# Mutating a minibinder against the dipteran protein AAEL008649-PA

The target was AAEL008649-PA, or possibly one domain of it: MCFEYIHDVEFAADLNVIWNETLPTLETLKAEGILKHIGVSTYPMNVLKAVLSGAPGRFDTVLCYCRNTLIDDLLKEYLPFFKTNNVAVVCASGHGMGLLTNAEPQPWHPAHYQTKQICREAAEYCKLHGVELGKLAMYHFIQLVGPSTFLCGMQSKALVNINLEAFFDGLTPKELDVLNYLSKCTHTSSSL

The starting minibinder had 64 residues: MYEGENFRVYQLDDGRIAIYVPRDPDADLDDPLRVLIIDKSDGEFSPEEVEEIARFVADFLKGR

Structure prediction before any mutation:
Amino acid sequence: MCFEYIHDVEFAADLNVIWNETLPTLETLKAEGILKHIGVSTYPMNVLKAVLSGAPGRFDTVLCYCRNTLIDDLLKEYLPFFKTNNVAVVCASGHGMGLLTNAEPQPWHPAHYQTKQICREAAEYCKLHGVELGKLAMYHFIQLVGPSTFLCGMQSKALVNINLEAFFDGLTPKELDVLNYLSKCTHTSSSL
Amino acid sequence: MYEGENFRVYQLDDGRIAIYVPRDPDADLDDPLRVLIIDKSDGEFSPEEVEEIARFVADFLKGR
Repeated sequence: MCFEYIHDVEFAADLNVIWNETLPTLETLKAEGILKHIGVSTYPMNVLKAVLSGAPGRFDTVLCYCRNTLIDDLLKEYLPFFKTNNVAVVCASGHGMGLLTNAEPQPWHPAHYQTKQICREAAEYCKLHGVELGKLAMYHFIQLVGPSTFLCGMQSKALVNINLEAFFDGLTPKELDVLNYLSKCTHTSSSL
Repeated sequence: MYEGENFRVYQLDDGRIAIYVPRDPDADLDDPLRVLIIDKSDGEFSPEEVEEIARFVADFLKGR
């Protein structure tokens, strides 16, 4: 076991439990060689920053999910903070848990109705032009400078190939044109 | 573990696949140029799936 992440920290009643109870326990395992790295993961970026600020030098990494996508780019604003604190960034969920592909997301997806509608319209535009929205989302996801690692889920070999093309080869001119159009028409930052 | 001139593919202890692009052929994997981790949406990759994905990646990069 190389990594251990403290999850769901936004549900803690008091961050002192994390700093004074959970973290020391993980640090003992790290000192014993059972763990190499200690991390923290939560969706609200301000909570993530608060946890790190209360324990300077004690976290090795953060896992940030769904905050670096075609429709949410808040992670970029926090990268200077992570760099200053010597915390490695793992960036996850560039497809927004299925929102940003040509396939329909599961009906139970937690996103707001308006967000689902924007993503549906983007997928329809991509289909019309013979483009896979998921490839555009992957390309956008991996363009961010600062993260040490990009984490993505893949359901099929076809999706693996598409994502590998984005990761290693980038986009075709047609794909770039579609991406640029979508960025101008559908980009919304609800956190601003 | 699969290795090419400019990439390495591993299966992690938890069954996920990691693709590393090292900074140079002798670079430590602790400081890669780029890392992509592939996580199966519904579970873990079987050993057969890992080999198939790694071969697919190797073949993909061979033509690049």

The site combined a target strand, Thr149 to Gly153, with a helical surface including Lys157, Val160, Leu164, Phe167 and Phe168. The binder's fourth strand paired with the target strand through backbone hydrogen bonds, while its helix laid Phe56, Val57, Phe60 and Leu61 against the helical surface. All structures and binding effects described here were computed, not measured. Each mutant was made from, and compared with, the best design so far, called the incumbent.

## Arg34 to Trp, Leu36 to Tyr and Ser41 to Trp

Mutating Arg34 to Trp, Leu36 to Tyr and Ser41 to Trp left the ranking about level, and the incumbent stayed. On the pairing strand, Trp34 traded contacts with target Phe167 for packing against Phe150, and Tyr36 lost target Met138. Loop residue Trp41 met target Gln155, as serine had. The added bulk seemed mostly to redistribute contacts.

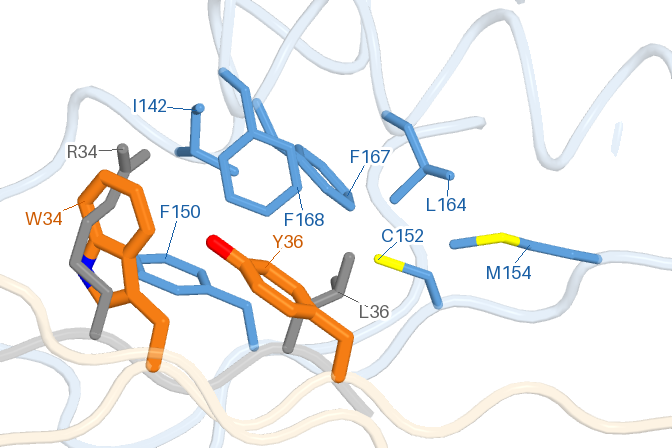
Leu36 to Tyr and Arg34 to Trp near target Phe150 and Phe167, with old side chains gray, new ones orange and target residues blue. These views use one predicted model apiece and draw its polar contacts as dashes; the text goes by what most predictions agree on, which may be fewer bonds.

## Phe7 to Trp

The Phe7 to Trp mutant ranked higher and became the incumbent. Neither ring at this second-strand position touched the target consistently, so the contacts did not explain the gain.

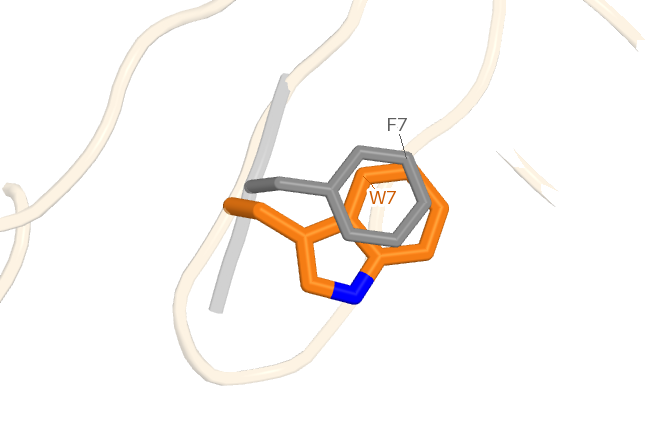
Phe7 to Trp, with no target residue close enough to draw.

## Ile19 to Ser and Phe60 to Tyr

Ile19 to Ser with Phe60 to Tyr underperformed in silico and was dropped. Ile19, on the third strand, had grazed target Leu164 and Phe168, while Phe60 had rested against both and against target Glu165. The mutant could not be placed reliably. Hydroxyl groups may suit this greasy patch poorly, though neither mutation was tested alone.

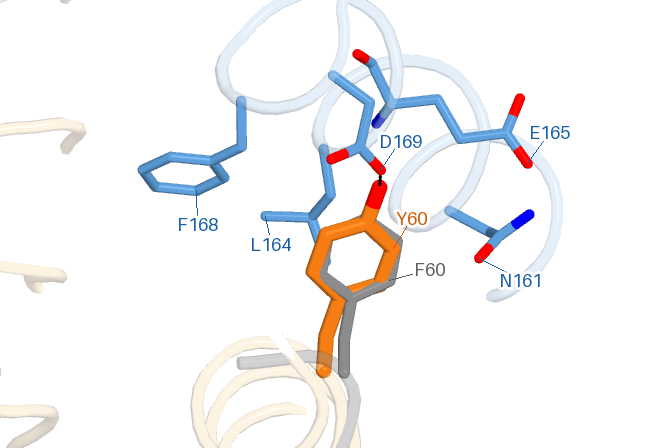
Phe60 to Tyr beside target Leu164, Glu165 and Phe168.

## Phe45 to Tyr

Predicted affinity decreased on changing Phe45 to Tyr, so phenylalanine stayed. This loop residue had only brushed target Met154, whereas tyrosine hydrogen-bonded to its backbone. Meanwhile, binder Ser41 lost a hydrogen bond to target Gln155. A new hydrogen bond must repay the cost of shedding water, and this one may not have.

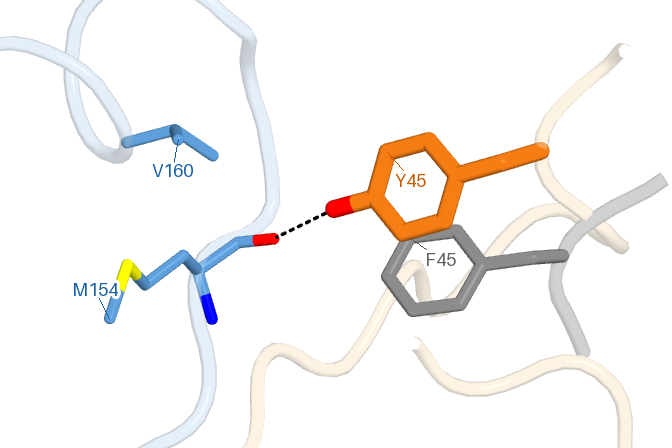
Phe45 to Tyr near target Met154 and Val160.

## Ile37 to Tyr and Phe56 to Ser

Together, Ile37 to Tyr and Phe56 to Ser were predicted to be damaging, and neither was kept. Ile37 had paired with the target strand and covered its Thr149 and Leu151, while Phe56 had lain against target Lys157, Val160 and Asn161. No dependable binding arrangement emerged. Crowding at the strand or lost helix packing could have been responsible.

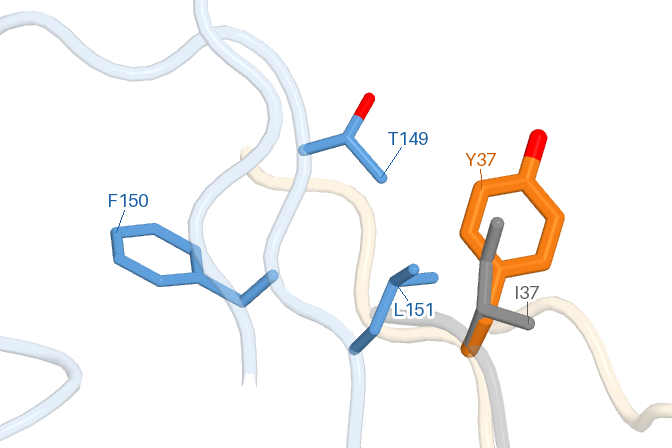
Ile37 to Tyr against target Thr149, Phe150 and Leu151.

## Glu52 to Asp

Glu52 to Asp was predicted to be tolerated, ranking about level without replacing the incumbent. The shorter helix residue stopped packing against target Lys157 but kept the salt bridge, suggesting that charge mattered more than length. Binder Arg64 also gained packing with target Asp169.

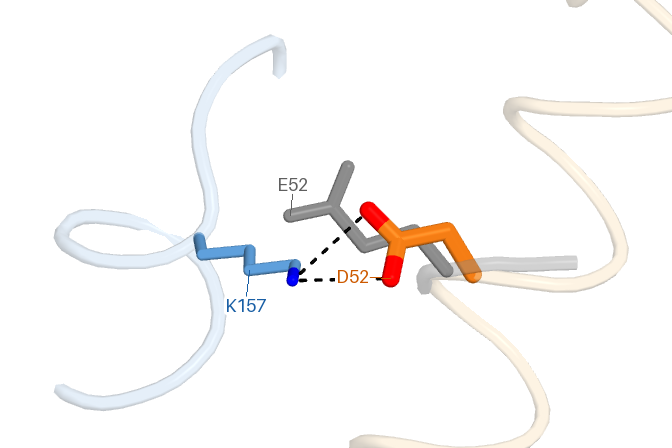
Glu52 to Asp opposite target Lys157.

## Glu5 to Pro, Leu12 to Phe and Ile17 to Val

The combination of Glu5 to Pro, Leu12 to Phe and Ile17 to Val outperformed the incumbent in silico and replaced it. These positions, in a loop and the second and third strands, made no lasting target contact before or after. Elsewhere, binder Ile38 gained target Val160, and binder Ser41 lost its hydrogen bond to target Gln155. The benefit may have come indirectly, through the binder's fold.

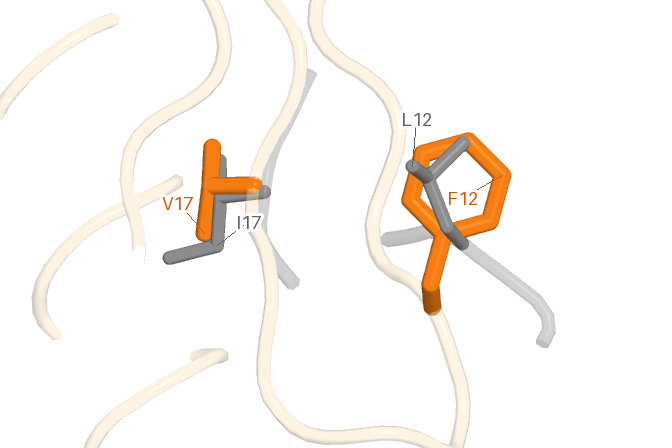
Leu12 to Phe and Ile17 to Val, with no target residue in drawing range.

## Ile38 to Ala and Glu52 to Arg

With Ile38 to Ala and Glu52 to Arg, the design ranked far lower and was discarded. Its placement on the target became uncertain. Alanine removed most of a strand side chain that had contacted target Met154 and Val160, and arginine put a positive charge where an acid had paired with target Lys157. Lost packing and charge repulsion were both plausible causes.

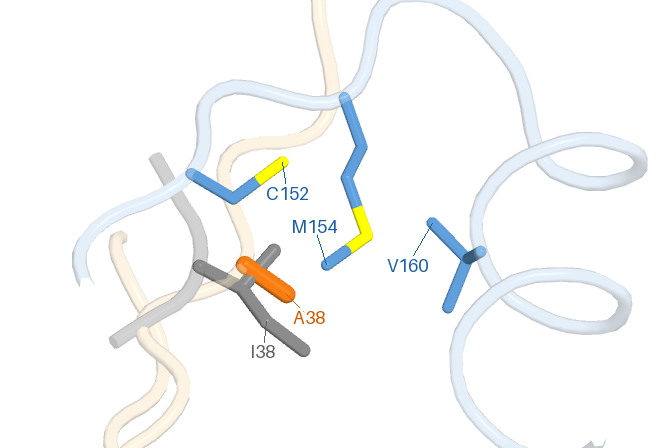
Ile38 to Ala near target Cys152, Met154 and Val160.

## Leu36 to Ile and Phe56 to Ile

Leu36 to Ile plus Phe56 to Ile was predicted to diminish binding sharply, and the incumbent stood. Ile36 kept target Phe167 but lost Met138 and Phe150. Ile56 kept target Leu164 but lost Lys157, Val160 and Asn161. New contacts elsewhere did not compensate. Hydrophobicity alone was apparently insufficient, since isoleucine branches near the backbone and fills space differently from either original residue.

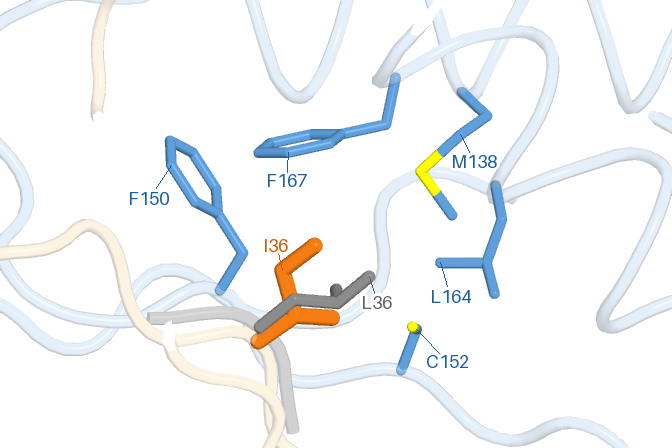
Leu36 to Ile among target Met138, Phe150 and Phe167.

## Gln11 to Pro and Glu52 to Asp

Pairing Gln11 to Pro with Glu52 to Asp was predicted to be advantageous, and both were carried forward. Asp52 again held the salt bridge to target Lys157, while binder Phe56 lost target Leu164. Position 11, on the second strand, had no stable target contact in either form. Because Asp52 alone had been neutral in an earlier incumbent, the proline or the combination probably mattered, for reasons the contacts did not reveal.

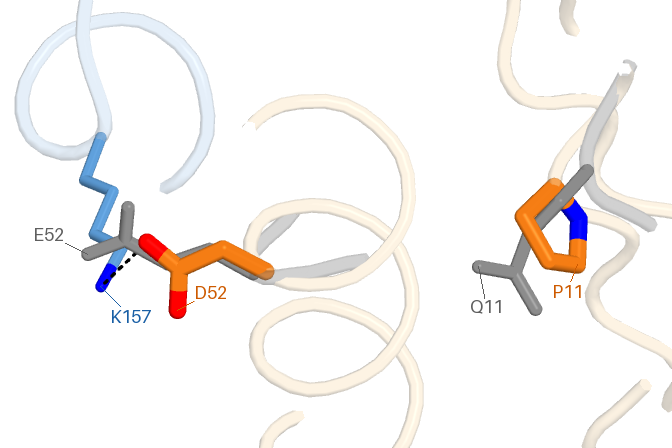
Glu52 to Asp and Gln11 to Pro, shown with target Lys157.

## Arg34 to Leu, Asp39 to Phe and Phe56 to Tyr

The mutant carrying Arg34 to Leu, Asp39 to Phe and Phe56 to Tyr ranked lower and was set aside. Leu34 lost arginine's hydrogen bond to the backbone of target Ile142. Phe39 met target Gly153 but no longer paired with Cys152, and Tyr56 gave up target Val160 while hydrogen-bonding to Asn161. The binder shifted, altering the strand pairing and costing its Leu36 the packing with target Met138, Phe150 and Phe167, which may explain the decline.

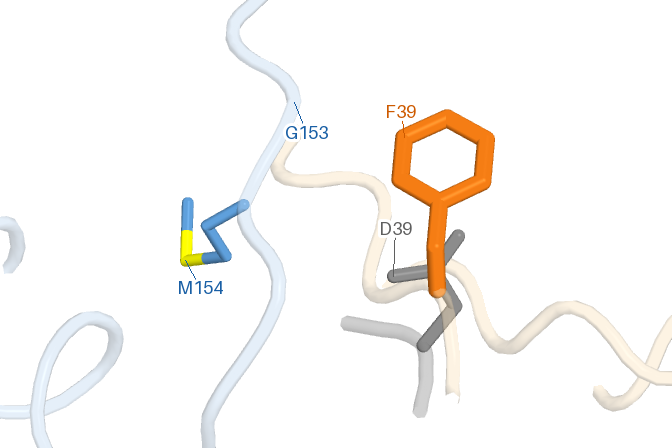
Asp39 to Phe near target Gly153 and Met154, with the old binder laid onto the new pose.

## Ser41 to Gly and Val50 to Ala

Predicted affinity increased with Ser41 to Gly and Val50 to Ala, giving a new incumbent. Ser41 had skimmed target Gly153 and Gln155, and glycine skimmed only the former. Helix position 50 remained without a regular target partner. Binder Leu36 gained target Met154, perhaps because a more flexible loop let the strand settle, but either mutation could have contributed.

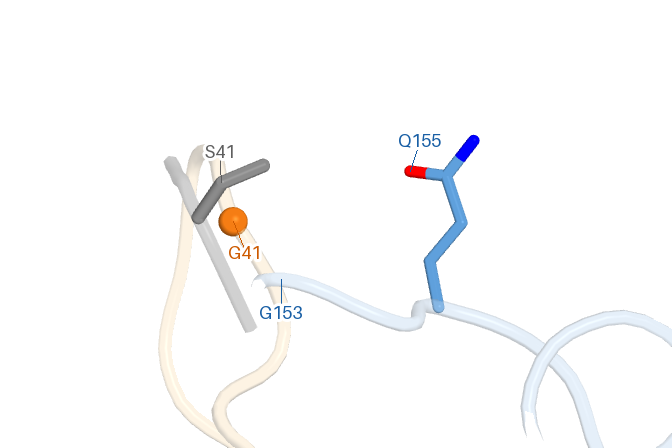
Ser41 to Gly beside target Gly153 and Gln155.

## Leu36 to Pro and Phe56 to Tyr

Leu36 to Pro with Phe56 to Tyr underperformed severely in silico and was rejected. Pro36 only grazed target Thr149 and Phe150, forfeiting leucine's packing, and binder Val35 lost its backbone hydrogen bond to target Phe150. Tyr56 hydrogen-bonded to target Asn161 but left Lys157 and Val160. Proline's constrained backbone probably distorted the pairing strand, although tyrosine may have shared the blame.

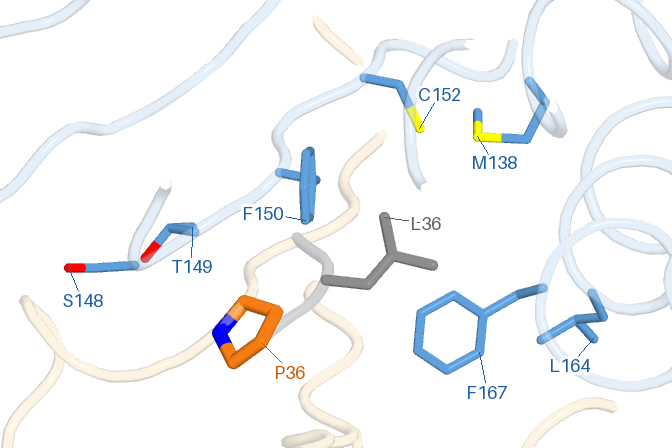
Leu36 to Pro near target Met138, Thr149, Phe150 and Phe167.

## Lys40 to Asn and Asp52 to Glu

Changing Lys40 to Asn and Asp52 to Glu was predicted to diminish binding, so the incumbent remained. In the loop, Asn40 replaced packing against target Gln155 with a backbone hydrogen bond. Glu52 regained packing with target Lys157 and kept the salt bridge. The two acids had previously ranked alike, making Asn40 the likelier, though unproven, cause.

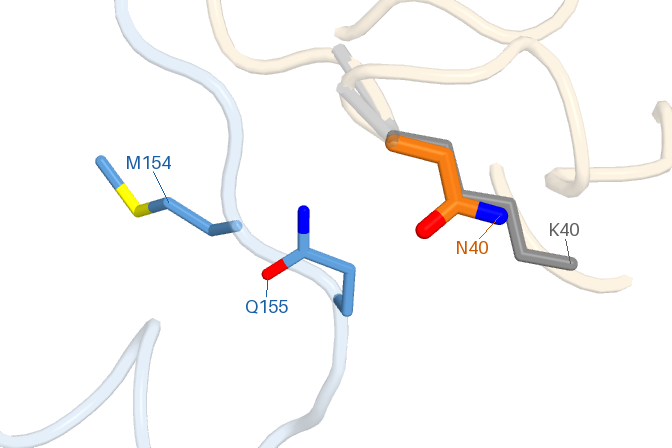
Lys40 to Asn next to target Met154 and Gln155.

## Ala27 to Gly and Leu61 to Ile

Ala27 to Gly and Leu61 to Ile were jointly predicted to boost binding and were adopted. Loop position 27 had no persistent target contact either way, and Ile61 rested on target Phe168 as leucine had. Binder Phe60 gained target Asn161, while binder Leu36, Lys40 and Ile53 lost target Met154, Gln155 and Val160, respectively. These changes offered no clear explanation.

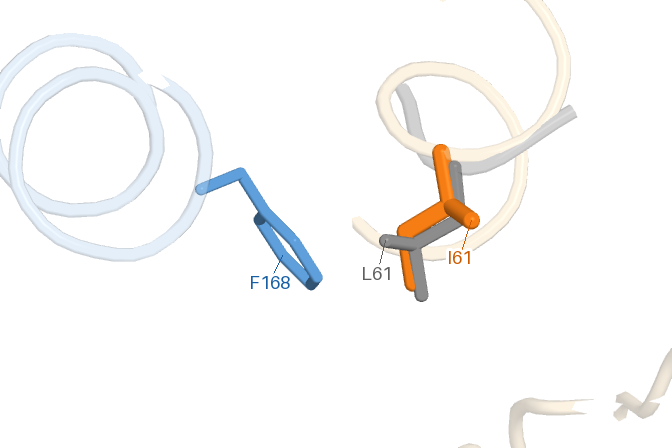
Leu61 to Ile against target Phe168.

## The final design

The best design overall was this last incumbent: MYEGPNWRVYPFDDGRVAIYVPRDPDGDLDDPLRVLIIDKGDGEFSPEEAEDIARFVADFIKGR

It ranked far higher than the start, with a confidently predicted interface. It carried Glu5 to Pro, Phe7 to Trp, Gln11 to Pro, Leu12 to Phe, Ile17 to Val, Ala27 to Gly, Ser41 to Gly, Val50 to Ala, Glu52 to Asp and Leu61 to Ile.

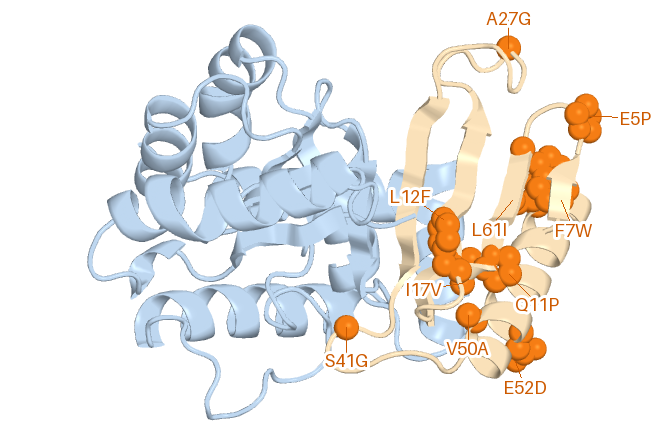
The final complex, with the target pale blue, the binder pale orange and side chains that differ from the start as orange spheres.

## What this target wants from a binder

The predictions favored a binder strand whose Val35, Ile37 and Asp39 paired with the backbone of target Phe150, Cys152 and Met154. They favored binder Leu36 against target Met138, Phe150 and Phe167, and binder Ile38 against target Met154. On the binder helix, they favored phenylalanines at 56 and 60, an aliphatic residue at 61 for target Phe168, and either acid at 52 for target Lys157.

Changes to avoid, judging mostly from combined mutations, included proline or isoleucine at binder position 36, smaller residues at 38 or 56, tyrosine at 45, 56 or 60, and a positive charge at 52. The predicted gains came from preserving the central contacts while varying positions at or beyond the edge of the interface.